# Fitting a minibinder to acylphosphatase

An arginine stands out on this face of acylphosphatase from Bacillales, placing a positive charge between a glycine-containing loop and a pair of aromatic rings. A minibinder of 69 residues is modelled against this site. Every structure and binding verdict here comes from computation, and none from experiment.

Target sequence: MLVRYKAIVLGKVQGVGFRYFTQHEALKHHINGTVRNLDDGSVEIDAEGEREDIARFIQAVKKGPMFSKVQEIKINKQEDTKHYTSFTIAY

Starting binder: SRLARIQRLFERATGALQRRFPRIADPDGMYKDGAFIFFLPKGRRLHILVAAPDESVEEILARAEALLQ

Computed backbone of the complex, before any changes:
Amino acid sequence: MLVRYKAIVLGKVQGVGFRYFTQHEALKHHINGTVRNLDDGSVEIDAEGEREDIARFIQAVKKGPMFSKVQEIKINKQEDTKHYTSFTIAY
Amino acid sequence: SRLARIQRLFERATGALQRRFPRIADPDGMYKDGAFIFFLPKGRRLHILVAAPDESVEEILARAEALLQ
Repeated sequence: MLVRYKAIVLGKVQGVGFRYFTQHEALKHHINGTVRNLDDGSVEIDAEGEREDIARFIQAVKKGPMFSKVQEIKINKQEDTKHYTSFTIAY
Repeated sequence: SRLARIQRLFERATGALQRRFPRIADPDGMYKDGAFIFFLPKGRRLHILVAAPDESVEEILARAEALLQ
């Protein structure tokens, strides 16, 4: 069953390859959606996929790439799906 | 430590790339598998520079300039 979650990742998460790390992890876990840097220094992820795949994907996001420091993830299940067909970096 | 020195070099190089190429929208980088990987989106292309952690910031900048020509 396709589910959608939005996550806001707080910490040292910009300028450390976080969006490219996230895109790579999304591919590995069969997640579609988007990732982008927000003006407040956080990263927003919009993730769509099977519940178990999203759980594993979020665990990978919590670890982050080397030199990142994920301090908090605010995650909310969405009521709708967007039926993304790829995982892209938005600007 | 060695990891701390690598991290300082990474941060200096990332900052230098951001300052040197202000028209590159949101340059980024990571340290993975013993190498720096820098992501330099320009126009429709993503340029990727793989650098050793023993390269200087000056060497990394010169390689980025050549890559982005």

The arginine is target Arg19, and it forms salt bridges with binder Asp26 and Asp28. The binder's first strand meets the target loop from Gly15 to Gly17, its first helix covers target Phe67, and side chains from its strands gather around target Tyr20. Each round makes substitutions in the working design, the best binder so far.

## The strands, the target loop and Tyr20

Round 1 tests Gly29Ala+Ala35Arg+Pro41His. Binder Gly29 makes a backbone hydrogen bond with target Gly17, Ala35 has no steady partner, and Pro41 grazes target Tyr20 and Tyr91. The combination makes predicted binding stronger and becomes the working design. Ala29 bonds to the backbones of both target Val16 and Gly17, Arg35 finds no partner, and His41 brushes Tyr20. Binder Leu3 gains target Met66, while binder Met30 and Leu46 lose target Phe21 and Tyr20, respectively. Alanine may stiffen the strand, but this round cannot apportion credit.

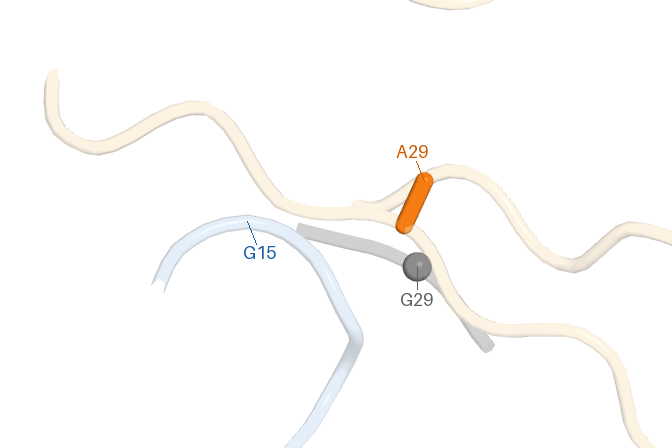
Gly29Ala beside target Gly15, with the old side chain gray, the new one orange and the target blue. Throughout, dashed lines are the polar contacts of just the one model drawn; the text counts only contacts that most of the models share.

Round 2 tests Asp28Phe. Besides pairing with target Arg19, the aspartate rests against target Gly15 and Tyr20 and hydrogen bonds to the backbone of Val16 and Gly17. The computed verdict is strongly unfavorable. No reliable bound arrangement emerges, probably because a phenyl ring can neither accept those hydrogen bonds nor balance the arginine's charge.

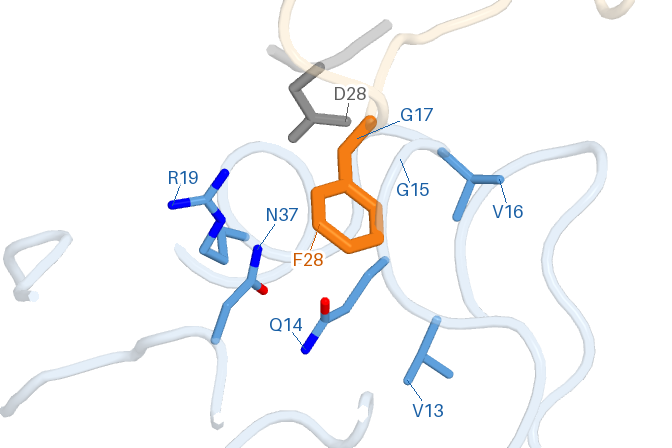
Asp28Phe laid onto the earlier pose, with target Val13 through Gly17, Arg19 and Asn37.

Round 3 tests Ile6Val+Phe39Tyr+His41Lys. Binder Ile6 lies against target Phe67, and Phe39 against target Tyr20, which His41 only brushes. Predicted affinity improves, and all three substitutions are carried forward. Val6 and Tyr39 keep the same partners, Lys41 reaches target Tyr91, and binder Met30 gains target Pro65. The added packing may explain the gain, although no substitution is isolated.

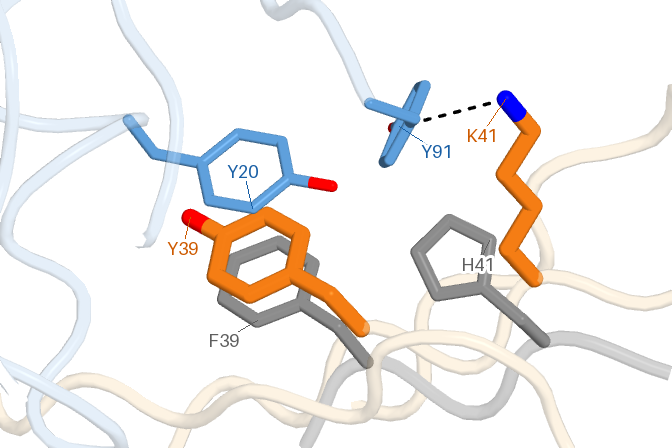
His41Lys and Phe39Tyr with target Tyr20 and Tyr91.

Round 4 tests Leu3Glu+Ala29Tyr+Leu46Tyr. In the working design, Leu3 touches target Phe67, Ala29 bonds to target Gly17, and Leu46 again meets target Tyr20. If this set is introduced, the prediction is severe impairment. The variant has no dependable placement. A tyrosine may be too large where the two backbones meet, though either other change could contribute.

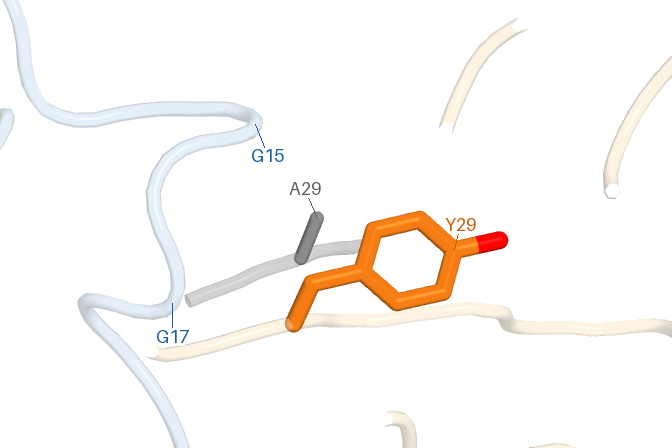
Ala29Tyr with target Gly15 and Gly17.

Round 5 tests Asp28Val+Tyr31Val+Leu46Tyr. Binder Asp28 engages the target loop and Arg19, Tyr31 covers target Met66 and Phe67, and Leu46 meets target Tyr20. The modelled interaction loses much of its strength against the working design. The pose becomes uncertain, plausibly because a carboxylate and an aromatic contact disappear together.

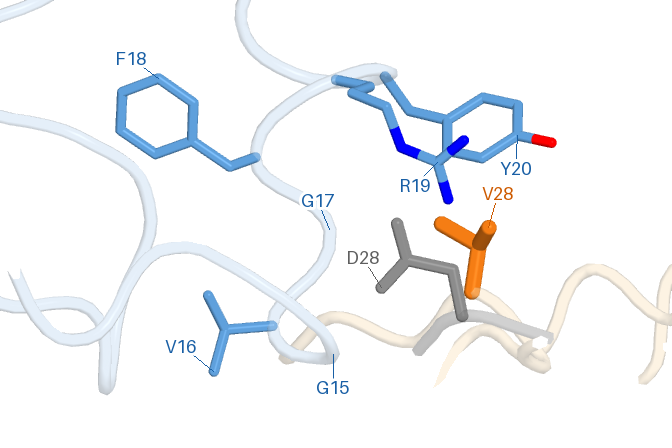
Asp28Val laid onto the earlier pose, with target Gly15 through Tyr20.

## The first helix and the rim of the interface

Round 6 tests Thr14Ser, at a helix position with no lasting target contact. Following this substitution, the complex is predicted to be more stable, and Ser14 joins the working design. Serine has no steady partner either, so the contacts do not explain the gain.

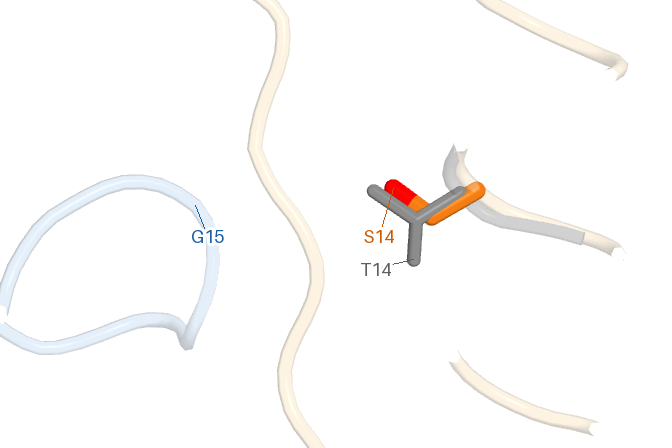
Thr14Ser with target Gly15.

Round 7 tests Gln7Glu+Lys41His+His47Tyr. Binder Gln7 rests on target Phe67, Lys41 now only grazes target Tyr91, and His47 has no regular partner. The set makes predicted binding weaker and is dropped. Glu7 keeps Phe67 and adds a salt bridge to target Lys12, His41 hydrogen bonds to target Tyr20, and Tyr47 stays unengaged. New polar contacts may fail to repay the cost of shedding water.

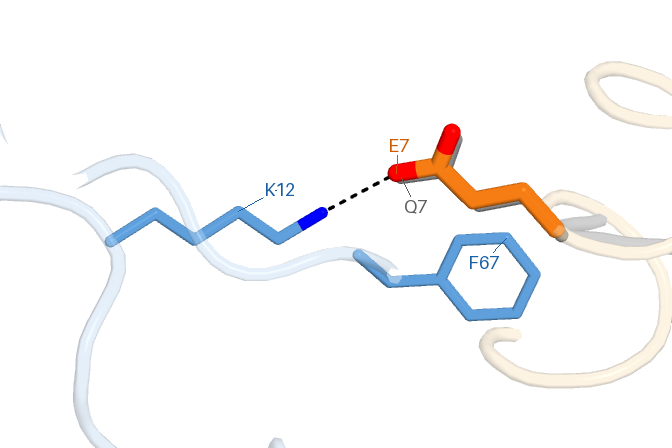
Gln7Glu with target Lys12 and Phe67.

Round 8 tests Gly15Ser+Arg35Ala+Lys41His. The binder's own Gly15 and Arg35 lack steady target contacts, and Lys41 skims target Tyr91. Here the computed verdict is strongly unfavorable. His41 again bonds to target Tyr20, while Ser15 and Ala35 gain no partners. The contacts leave so large a loss unexplained.

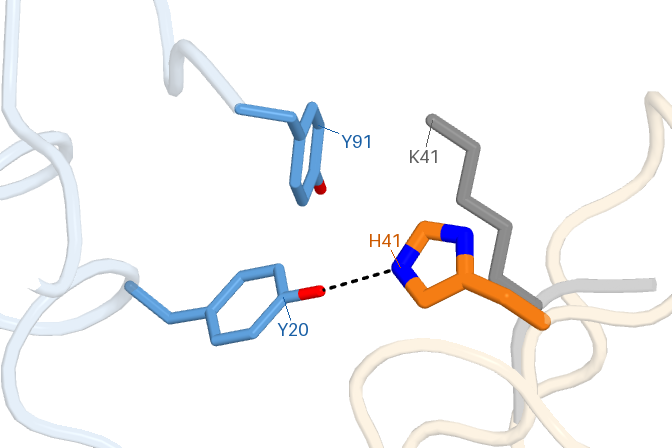
Lys41His with target Tyr20 and Tyr91.

## The charged contacts at Lys12 and Arg19

Round 9 tests Glu11Gln+Ala29Tyr+Tyr39Phe. Binder Glu11 forms a salt bridge with target Lys12, Ala29 bonds to target Gly17, and Tyr39 leans on target Tyr20. Predicted affinity is sharply reduced. No trustworthy pose results, as in round 4, which shares Ala29Tyr. Crowding at the loop is again a reasonable suspicion, perhaps compounded by the lost charge.

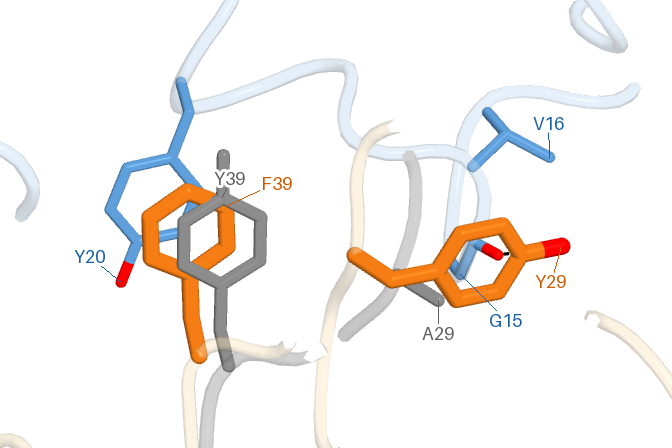
Ala29Tyr and Tyr39Phe with target Gly15, Val16 and Tyr20.

Round 10 tests Asp26Ile+Asp28Leu+Tyr39Glu. Both aspartates pair with target Arg19, Asp26 also touches target Tyr91, and Tyr39 meets target Tyr20. With these substitutions, the expected result is severe impairment. The binder cannot be placed with confidence. Leucine resembles aspartate in shape, which suggests that shape alone is insufficient, although the accompanying changes blur the comparison.

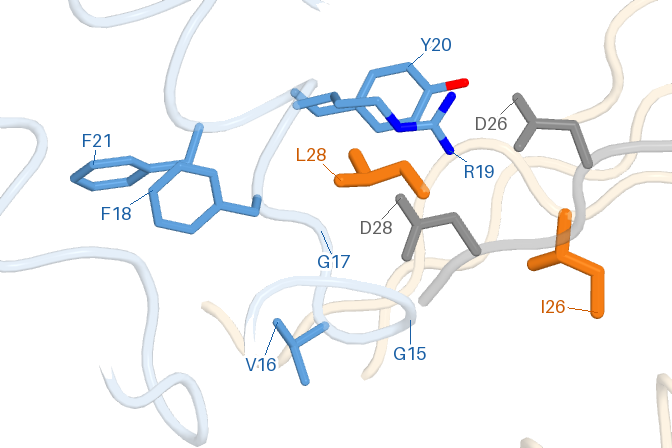
Asp28Leu and Asp26Ile laid onto the earlier pose, with target Gly15 through Phe21.

## Around target Phe67

Round 11 tests Leu3Phe+Phe10Asp+Leu46Pro. Binder Leu3 now lightly touches target Phe67, Phe10 sits against target Val16 and Phe67, and Leu46 meets target Tyr20. The computed interaction is far weaker than that of the working design. No convincing complex emerges. Aspartate brings charge to a nonpolar patch and proline can disrupt a strand, so either could be responsible.

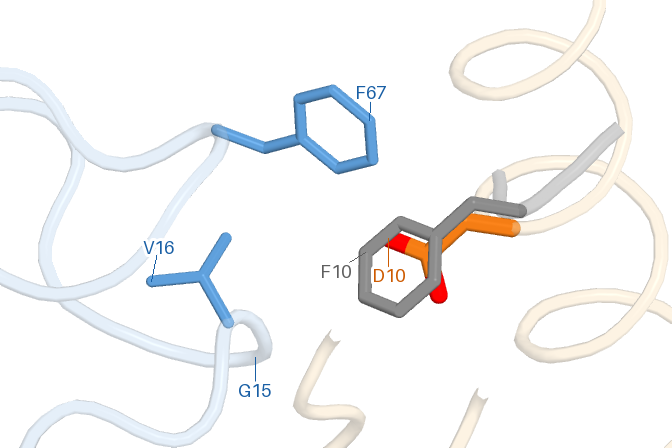
Phe10Asp laid onto the earlier pose, with target Gly15, Val16 and Phe67.

Round 12 tests Val6Ala+Glu11Gln+Tyr39Trp. The outgoing residues contact target Phe67, Lys12 and Tyr20, respectively. Following these changes, the modelled complex is much less stable. Ala6 scarcely reaches Phe67, Gln11 loses the salt bridge, and Trp39 still lies on Tyr20. The thinner contacts along the helix offer a likely reason, though tryptophan's bulk may also matter.

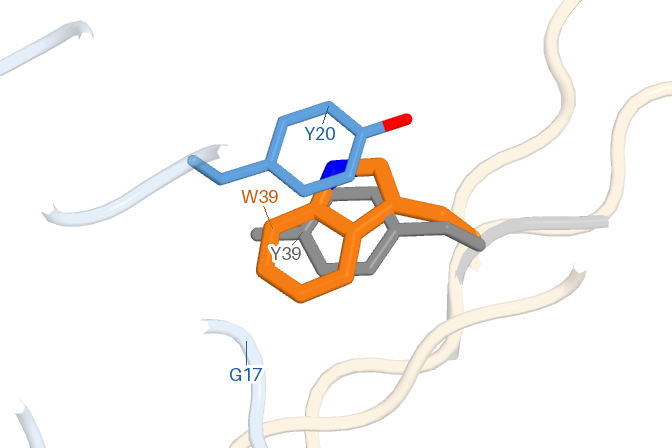
Tyr39Trp with target Gly17 and Tyr20.

Round 13 tests Gln7Met+Ala29Asn+Met30Asn. Binder Gln7 touches target Phe67, Ala29 bonds to target Gly17, and Met30 spans target Gly17, Tyr20 and Pro65. The set makes predicted binding much weaker. Its bound geometry is unresolved. A short, polar asparagine probably replaces methionine's packing poorly, and another may crowd position 29.

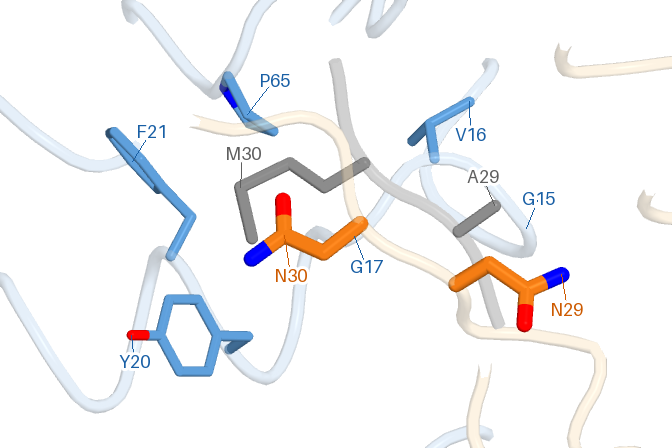
Met30Asn and Ala29Asn with target Gly15 through Gly17, Tyr20, Phe21 and Pro65.

Round 14 tests Phe10Met+Glu11Asp+Tyr31Phe. Binder Phe10 touches target Val16 and Phe67, Glu11 pairs with target Lys12, and Tyr31 covers target Met66 and Phe67. The predicted verdict is unfavorable. Met10 retains only Phe67, Asp11 has no steady partner, and Phe31 preserves both contacts. Aspartate keeps the charge but seems too short to reach the lysine, and methionine may fill the ring's space incompletely.

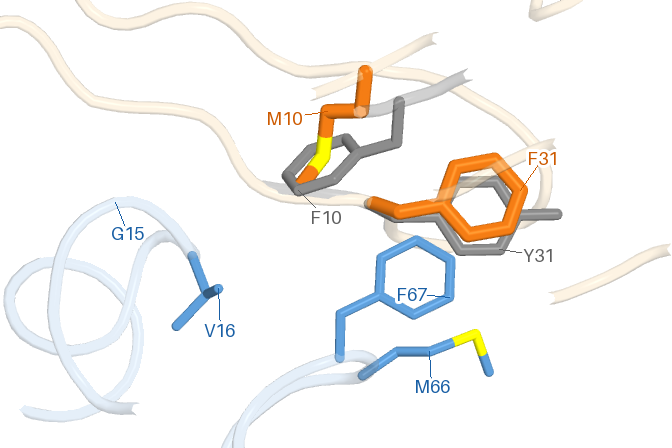
Phe10Met and Tyr31Phe with target Gly15, Val16, Met66 and Phe67.

Round 15 tests Phe10Val alone, replacing the ring that lies against target Val16 and Phe67. Computed affinity is greatly reduced. Val10 holds neither contact, and binder Met30 loses target Gly17. Since valine is also hydrophobic, the position apparently requires size and reach as well.

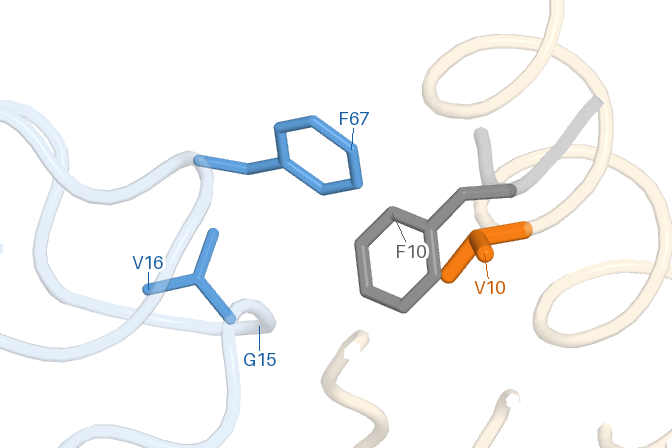
Phe10Val with target Gly15, Val16 and Phe67.

## The first strand and its neighbors

Round 16 tests Ala29Gly, restoring the starting residue where the binder backbone bonds to target Gly17. If glycine is reintroduced, the prediction is severe impairment. The hydrogen bond survives, but binder Phe10 loses target Val16 and binder Met30 loses target Pro65. Glycine's flexibility may loosen the surrounding packing. Considered alongside the tyrosine and asparagine variants, alanine appears to restrain the strand without crowding it.

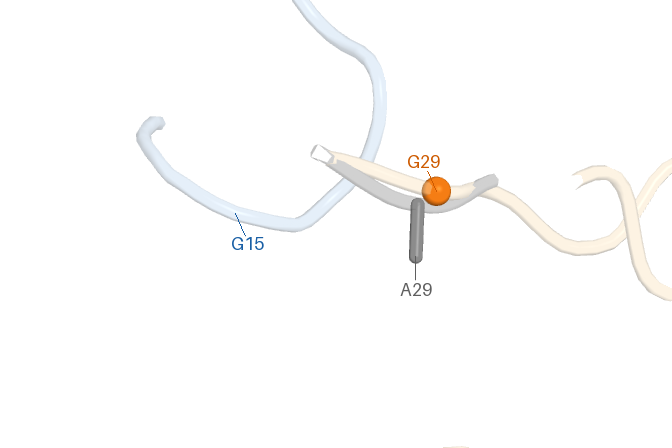
Ala29Gly with target Gly15.

Round 17 tests Asp26Glu, at the loop residue that pairs with target Arg19 and touches target Tyr91. The modelled interaction keeps about the strength of the working design, which retains aspartate. Glu26 preserves the salt bridge but leaves Tyr91, and binder Met30 trades target Pro65 for Phe21. Side chain length seems to matter little here while the charge remains.

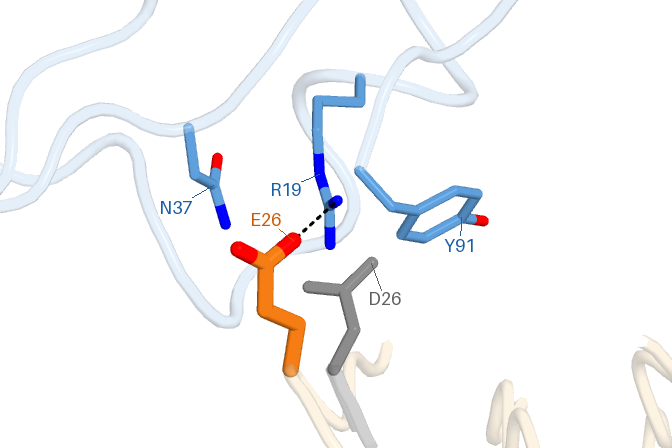
Asp26Glu with target Arg19, Asn37 and Tyr91.

Round 18 tests Glu11Trp+Tyr31Leu+Tyr39Trp. Binder Glu11 pairs with target Lys12, Tyr31 lies over target Met66 and Phe67, and Tyr39 meets target Tyr20. Afterward, the complex is predicted to be far less stable. No pose is well supported. As in round 12, the acid at position 11 disappears while tryptophan enters at 39, so their effects cannot be separated, and losing the Tyr31 ring may add to them.

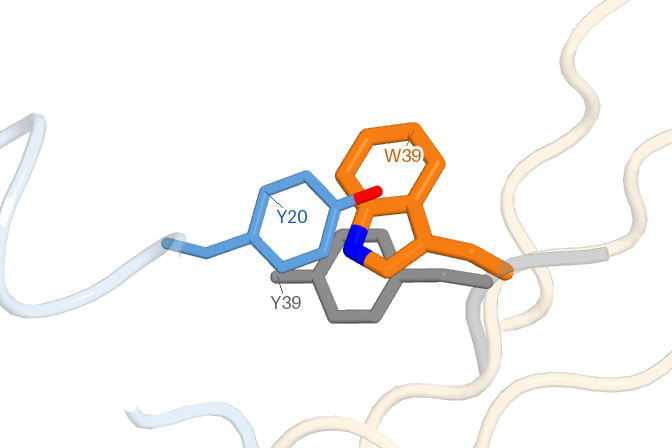
Tyr39Trp laid onto the earlier pose, with target Tyr20.

Round 19 tests Asp26Val+Asp28His+Lys41Ile. The aspartates pair with target Arg19, Asp28 also bonds to the target loop, and Lys41 grazes target Tyr91. The combination makes predicted binding much weaker. The binder's position is left in doubt, most plausibly because the arginine loses both acidic partners.

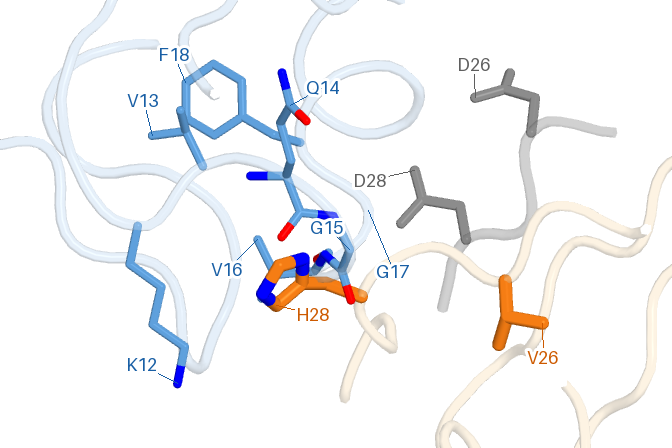
Asp28His and Asp26Val laid onto the earlier pose, with target Lys12 through Phe18.

## The whole interface

The best design is the one from round 6, which is predicted to bind far better than the start. It carries Ile6Val+Thr14Ser+Gly29Ala+Ala35Arg+Phe39Tyr+Pro41Lys, and its interface is modelled with confidence.

Final binder: SRLARVQRLFERASGALQRRFPRIADPDAMYKDGRFIFYLKKGRRLHILVAAPDESVEEILARAEALLQ

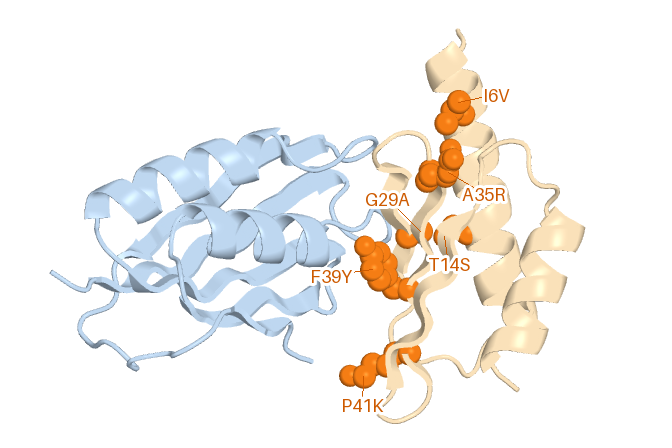
The final complex, with the target pale blue, the binder pale orange and side chains that differ from the start as orange spheres.

The predictions favor an aspartate at binder position 28, where one carboxylate serves both target Arg19 and the backbone of Val16 and Gly17. Either acid suits position 26. Alanine is preferred at 29, and phenylalanine at 10, where it spans target Val16 and Phe67. Single substitutions support each of these choices, as well as the unexplained preference for serine over threonine at 14.

Combined substitutions suggest the rest more tentatively: glutamate at 11 to reach target Lys12, methionine at 30 to cover target Gly17, Tyr20 and Pro65, and an aromatic ring at 31 over target Met66 and Phe67. Binder Val6 and Gln7 complete the packing around target Phe67, as binder Tyr39 and Leu46 do around target Tyr20. The predictions discourage removing the acids, shrinking Phe10, placing glycine or a larger side chain at 29, and assuming that an extra polar contact at the rim will strengthen the complex.